Mutations in a nanobody against a sensory transduction regulator

The target is a sensory transduction regulator from Anaerovibrio, possibly one domain of it.

Target sequence: MMSKKAEIFQEYLTSHNLTMFTRQDMNDQLKTSVFRSAFSVEGQNIPFIIVVDESAFSVMQVQIASSVVNDTNKAKVYEAINNWNITLKPFKYVVDTDGSLILTCCMMNPDGKMDGDQANAMMNIILNYLTKEYKNILSAVK

Starting nanobody, numbered sequentially: QVQLVESGGGLVQPGRSLRLSCAASGYTFNSFFAAWYRQAPGKQRELVASIILRHRRSYADSVKGRFTISRDNGKNTVYLQMNSLKPEDTAVYYCNVFADDYWGQGTQVTVSS

This is the structural model for those sequences.
Amino acid sequence: MMSKKAEIFQEYLTSHNLTMFTRQDMNDQLKTSVFRSAFSVEGQNIPFIIVVDESAFSVMQVQIASSVVNDTNKAKVYEAINNWNITLKPFKYVVDTDGSLILTCCMMNPDGKMDGDQANAMMNIILNYLTKEYKNILSAVK
Amino acid sequence: QVQLVESGGGLVQPGRSLRLSCAASGYTFNSFFAAWYRQAPGKQRELVASIILRHRRSYADSVKGRFTISRDNGKNTVYLQMNSLKPEDTAVYYCNVFADDYWGQGTQVTVSS
Repeated sequence: MMSKKAEIFQEYLTSHNLTMFTRQDMNDQLKTSVFRSAFSVEGQNIPFIIVVDESAFSVMQVQIASSVVNDTNKAKVYEAINNWNITLKPFKYVVDTDGSLILTCCMMNPDGKMDGDQANAMMNIILNYLTKEYKNILSAVK
Repeated sequence: QVQLVESGGGLVQPGRSLRLSCAASGYTFNSFFAAWYRQAPGKQRELVASIILRHRRSYADSVKGRFTISRDNGKNTVYLQMNSLKPEDTAVYYCNVFADDYWGQGTQVTVSS
């Protein structure tokens, strides 16, 4: 069962012919819906999700590389992502608990309404960024 | 070529346990999402368990407290621990672990006395 936010976002996707998402409605208290997709950059599929629930926030997360950070390279990676994060407004790099490198973006929905135009703009900003930087990012964390 | 292989099913008596595995090969494992579905004969495929953001788990009401989803990203594997099995759990079980909607052949679970 979808939250009202997820219904609004699904309506936005449908009305704008944005067909790249698979939606999963979870059976949880916040009526969470997960919209799954991937960016295509230089022949690589880069998975991302948009998580929409009844809270005041929606979250986008992009999987840059799975399980690449370990104790050997952690200091190097943390320094690199901090330097990159200093210059970024729309999203930040995070190393997740399993050593995966991700981009995370939080979108505020204070009225319980999903802003489809802003979500779409964020996707385009991230795609453009990755088109330019993906090779460099991967090289820096090897 | 992407391959998705579900395993661990079988014929068991009510009250017993099974552990299903879902192994992905040849492709980038989606660390944000995994889910198990099941389909009984003549019924629609239904969501059984899901995990998102590595730690947020959700279950269908019919399996809550009996089934546990987990994942090992280092092995590109997702698991479903199924305890206290009932005849109504009889189905083909499928996992979904990719960004797109790719499905394997599934693994049959049959619970009967």

All structures and binding changes described here come from computation, with none measured in the laboratory.

1. Applied to the starting binder, our first incumbent, T28L with D101T is predicted to be highly detrimental to binding. In the incumbent, T28 of CDR1 grazes target P47, and D101 of CDR3 forms a salt bridge with target R36. Threonine is uncharged and may be too short to reach that arginine, but the mutant has no reliable pose, and either mutation could be responsible.

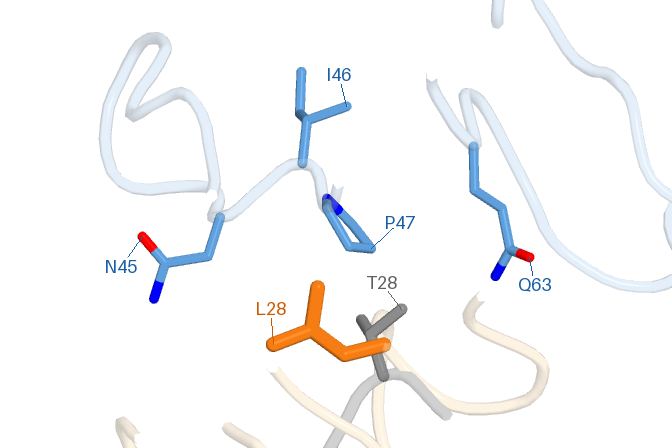
T28L beside target N45, P47 and Q63, with the old side chain gray, the new one orange and target residues blue. The close-ups each come from a single predicted structure, whose polar contacts are dashed; some don't hold up in repeat predictions, and the text doesn't count them.

2. With R54L and N96Y, the binder appears in the model to bind less tightly. Its CDR2 residue R54 lies against target D96 and pairs with its charge, while its CDR3 residue N96 hydrogen-bonds to target R36. Leucine cannot make the salt bridge, and tyrosine is much bulkier than asparagine. Both are plausible costs, though the mutant's placement is uncertain.

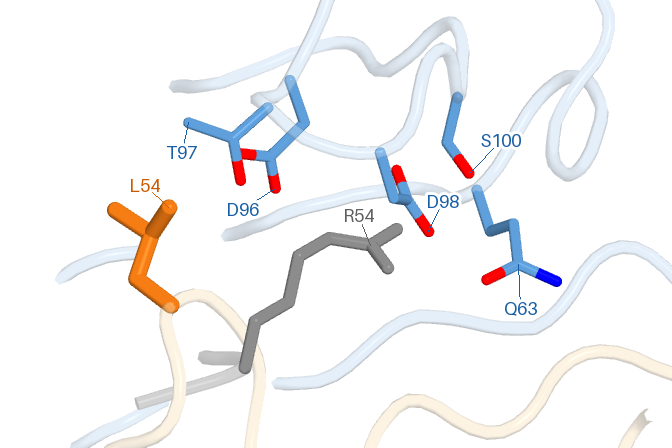
R54L, overlaid on the earlier pose, near target Q63, D96, D98 and S100.

3. Carrying F32W and A99I, the binder is predicted to bind worse than the incumbent. Its F32, in CDR1, rests against target I49, Q61, V62, Q63 and I102, and its A99, in CDR3, against target S37 and P47. Both replacements add bulk. The already enclosed position 32 may lack room for tryptophan, but no dependable pose is available to check this.

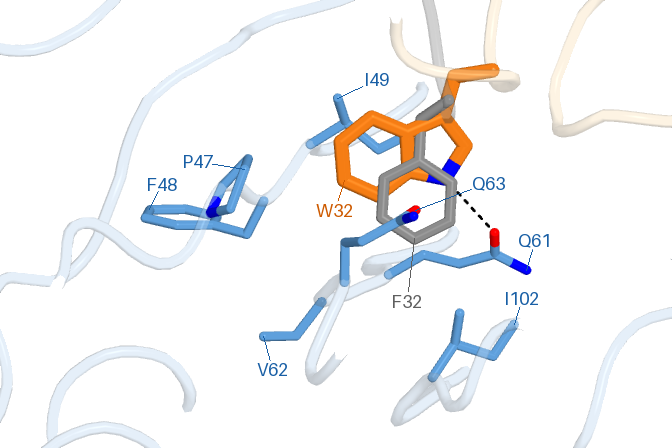
F32W among target I49, Q61, V62, Q63 and I102.

4. Following F32N, the binder is expected to bind the target more tightly. Asparagine gives up much of the ring's packing, keeps contact with target I49 and adds a hydrogen bond to target Q61. The inference is that this partly polar site, flanked by glutamines, values a compact hydrogen-bonding partner above a large hydrophobic one. This mutant becomes the incumbent.

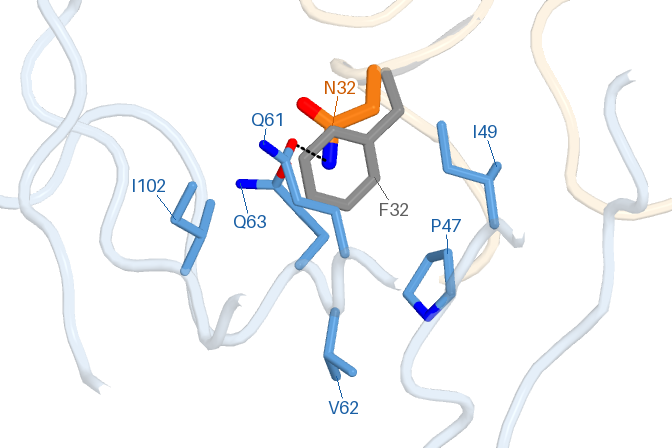
F32N with target P47, I49, Q61 and Q63.

5. Provided L53N is present, the binder's predicted hold loosens. In CDR2, L53 packs against target V51 and Q61, whereas asparagine only hydrogen-bonds to Q61. The neighboring R54 also loses its packing and salt bridge with target D96, and binder N30 leaves target P47. A new hydrogen bond seemingly cannot repay the lost nonpolar contact and the disturbance around it.

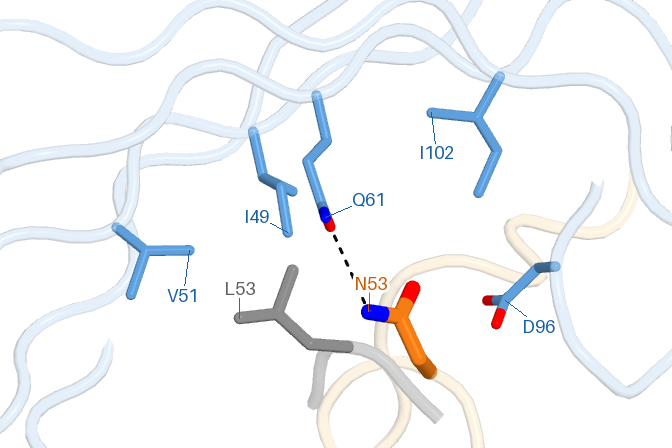
L53N near target I49, V51, Q61 and D96.

6. The combination of T28I, S50N and Y59W is predicted to be detrimental to binding. Binder residue 28 moves from target N45 to P47 and A65. In CDR2, residue 50 exchanges a light touch on target M26 for packing against Q24, and residue 59 still only brushes target N27. Binder F29 and S31 gain hydrogen bonds to target S66 and D98, respectively. These added contacts do not explain the decline.

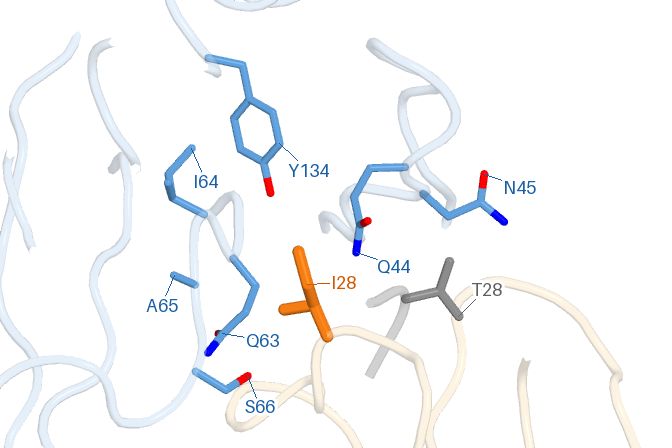
T28I, with the old binder overlaid on the new pose, near target N45, Q63, A65 and S66.

7. With T28H and F98I, the modelled binder appears to bind less tightly. H28 only skims target N45 and P47, where threonine sat against N45. In CDR3, residue 98 keeps its hydrogen bond to target R36, which uses the binder's backbone. Looser packing at 28 may contribute, as may a loss of support for the loop without the ring at 98.

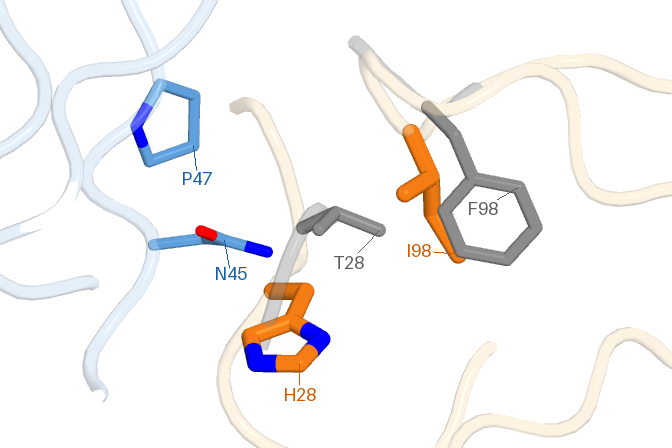
T28H and F98I, shown with target N45 and P47.

8. Carrying F29T, N32D and L53I, the binder is predicted to bind far worse than the incumbent, and its pose is unresolved. The incumbent's F29 hardly meets target P47 but may support CDR1 from within. Aspartate puts a charge where binder N32 meets target I49 and Q61, and isoleucine changes the shape presented to target V51 and Q61. Any of these could matter.

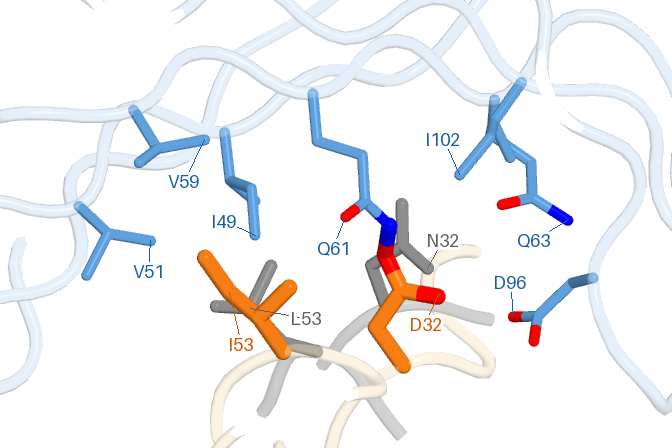
N32D and L53I with target I49, V51, V59 and Q61.

9. Following S58N, A99Y and D101N, the binder is expected to bind much more tightly. Its Y99 extends over target S37, A38 and N45, where alanine reached only S37. N101 replaces the salt bridge to target R36 with a hydrogen bond, so that charge is dispensable here. In CDR2, N58 loses serine's packing on target M26 and hydrogen bond to the N27 backbone, only grazing M26 and D28.

Elsewhere, binder L53 gains target V59 and binder R54 gains target Q61 and S100, while binder I52 leaves target V51. The tyrosine's broader coverage is a plausible source of the gain, but no mutant isolates it. All three mutations enter the incumbent.

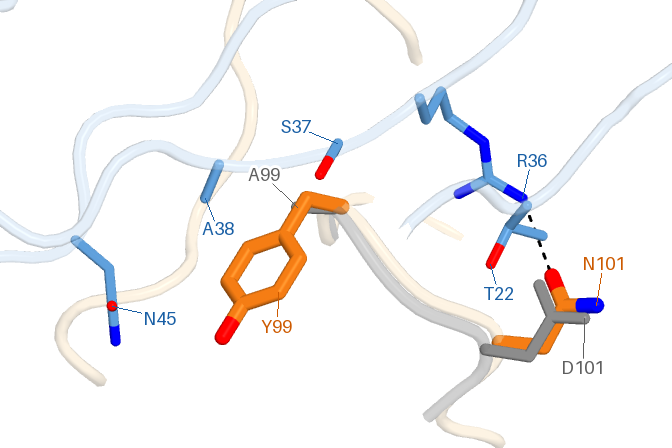
A99Y and D101N beside target T22, R36, S37, A38 and N45.

10. Provided F29G and F98H are present, the predicted hold loosens greatly. H98 keeps the backbone hydrogen bond to target R36, but residue 29 drifts from the edge of target P47 and Q63 toward S66 and S67. Binder N30, S31 and N32 lose contacts with target P47, Q63 and Q61, respectively, although N30 and N32 form new hydrogen bonds. This rearrangement suggests that flexible glycine fails to keep CDR1 in shape, though H98 may share the cost.

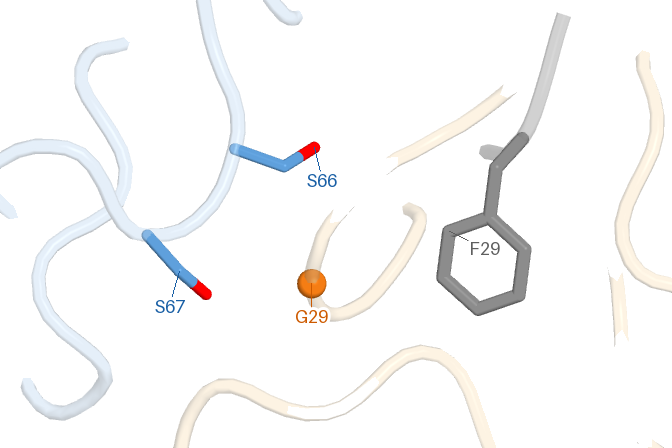
F29G, with the old binder overlaid on the new pose, near target S66 and S67.

11. Applied together, Y27H, N32T and N96W are predicted to be highly detrimental. Residue 27, in CDR1, remains marginal near target N45. T32 hydrogen-bonds to target Q61 but loses I49, and W96 trades the hydrogen bond to target R36 for packing against Q24 and R36. The binder shifts, gaining contact with target D28 and T32 while its S31 loses a backbone bond to target Q63. The large indole may be displacing it.

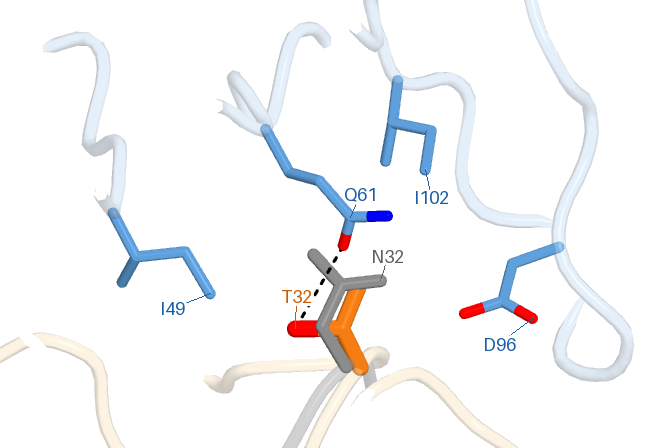
N32T, with the old binder overlaid on the new pose, near target I49, Q61, D96 and I102.

12. With D100N, the binder appears in the model to bind about as tightly as before. This CDR3 residue hydrogen-bonds to target R36 through its own backbone in both forms, which probably explains why the side-chain charge matters little. The incumbent stays.

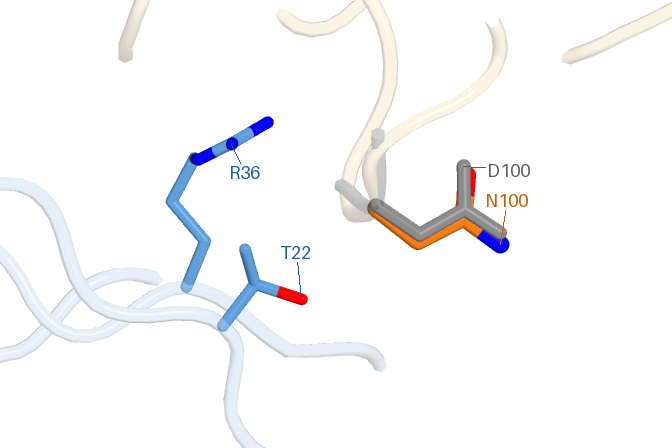
D100N beside target T22 and R36.

13. Carrying A34I and D100N, the binder is predicted to bind better than the incumbent. N100 again keeps its backbone bond to target R36. Since D100N alone is neutral, the gain points to A34I, at least in this pairing, although this CDR1 position makes no lasting target contact with either side chain.

Isoleucine may act by filling space within the nanobody and settling the loop. Consistent with that, binder N32 gains hydrogen bonds to the target's P47 backbone and Q61, and binder F33 reaches target M26, though binder L53 loses target V59. Both mutations are carried forward.

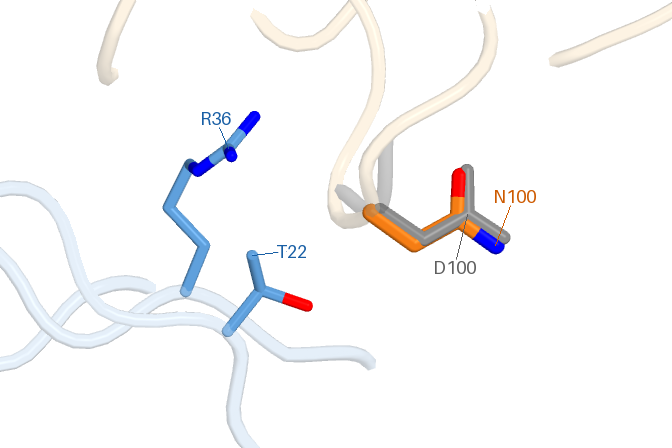
D100N in the double mutant, with target T22 and R36.

14. Following N32D, F33Y and S50Y, the binder is expected to bind much less tightly, with no trustworthy pose. Unlike the incumbent's N32, aspartate cannot donate side-chain hydrogen bonds to the target backbone around P47 and Q61. Y33 adds a hydroxyl to a ring lodged against target Q24, M26, V34 and R36, and Y50 adds bulk where serine just reaches target M26. Their separate effects are unknown.

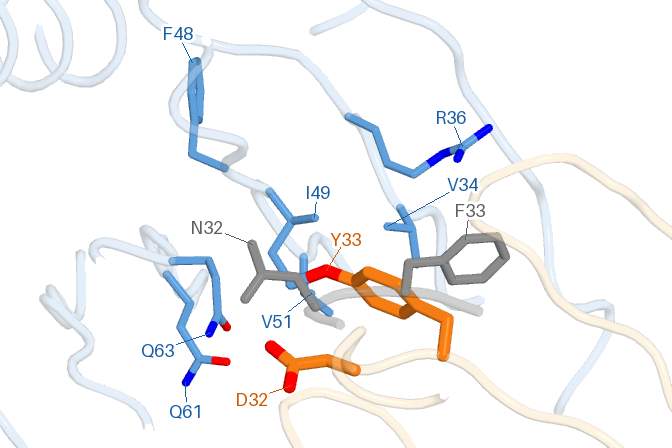
F33Y and N32D among target V34, R36, I49 and Q61.

15. Provided N32G and F33N are present, the predicted hold loosens sharply. Glycine removes the amide that engages target P47, I49 and Q61, and asparagine removes the ring that covers target Q24, M26, V34 and R36. Stripping two adjacent anchors is a likely cause, although the mutant cannot be placed with confidence.

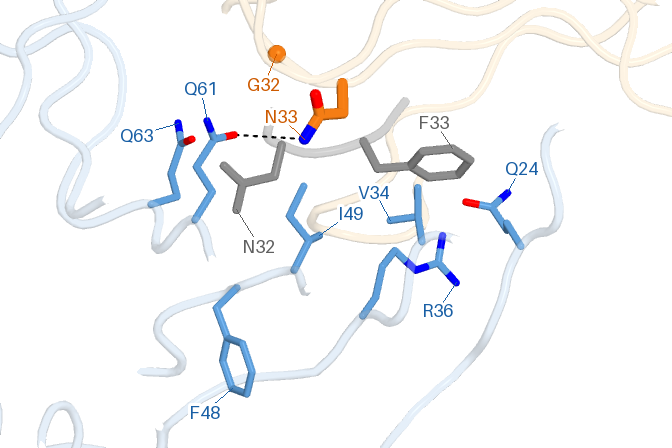
F33N and N32G among target Q24, V34, R36, I49 and Q61.

The best design is mutant 13, carrying F32N, A34I, S58N, A99Y, D100N and D101N. It has a confidently modelled interface and is predicted to bind far better than the starting nanobody.

Final sequence: QVQLVESGGGLVQPGRSLRLSCAASGYTFNSNFIAWYRQAPGKQRELVASIILRHRRNYADSVKGRFTISRDNGKNTVYLQMNSLKPEDTAVYYCNVFYNNYWGQGTQVTVSS

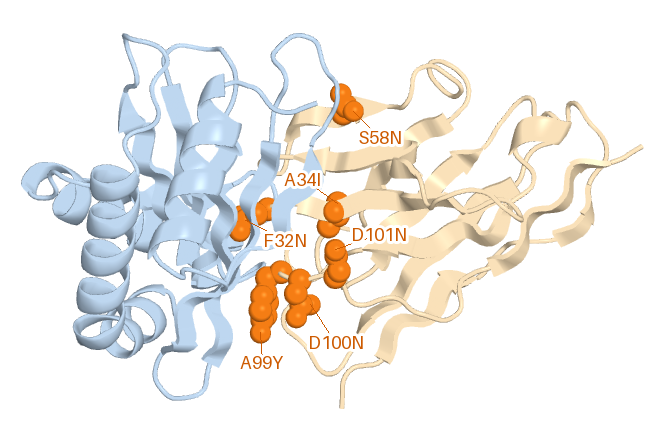
The final complex, with the target pale blue, the binder pale orange and side chains that differ from the start as orange spheres.

Against this target's largely strand-built surface, the predictions favor a compact, neutral amide at binder position 32, meeting target P47, I49 and Q61, and a hydrophobic isoleucine in support at 34. Leucine is preferred to asparagine at binder 53, over target I49 and V51. The best design also keeps F33 against target M26 and V34, R54 paired with target D96 and D98, and backbone bonds from F29 and S31 to target Q63.

In CDR3, the favored arrangement surrounds target R36 with hydrogen bonds from binder N96, N101 and the backbone at 98 and 100, with no need for negative charge at 100 or 101. Beside it, binder Y99 spreads over target S37, A38 and N45.

The predictions discourage large rings at binder 32 and a polar replacement at 53. More tentatively, since these mutations come only in combinations, they discourage charge or glycine at 32, bulk at 96, and replacing F29, F33, R54 or F98. An added contact is not enough to recommend a mutation if it unsettles those around it.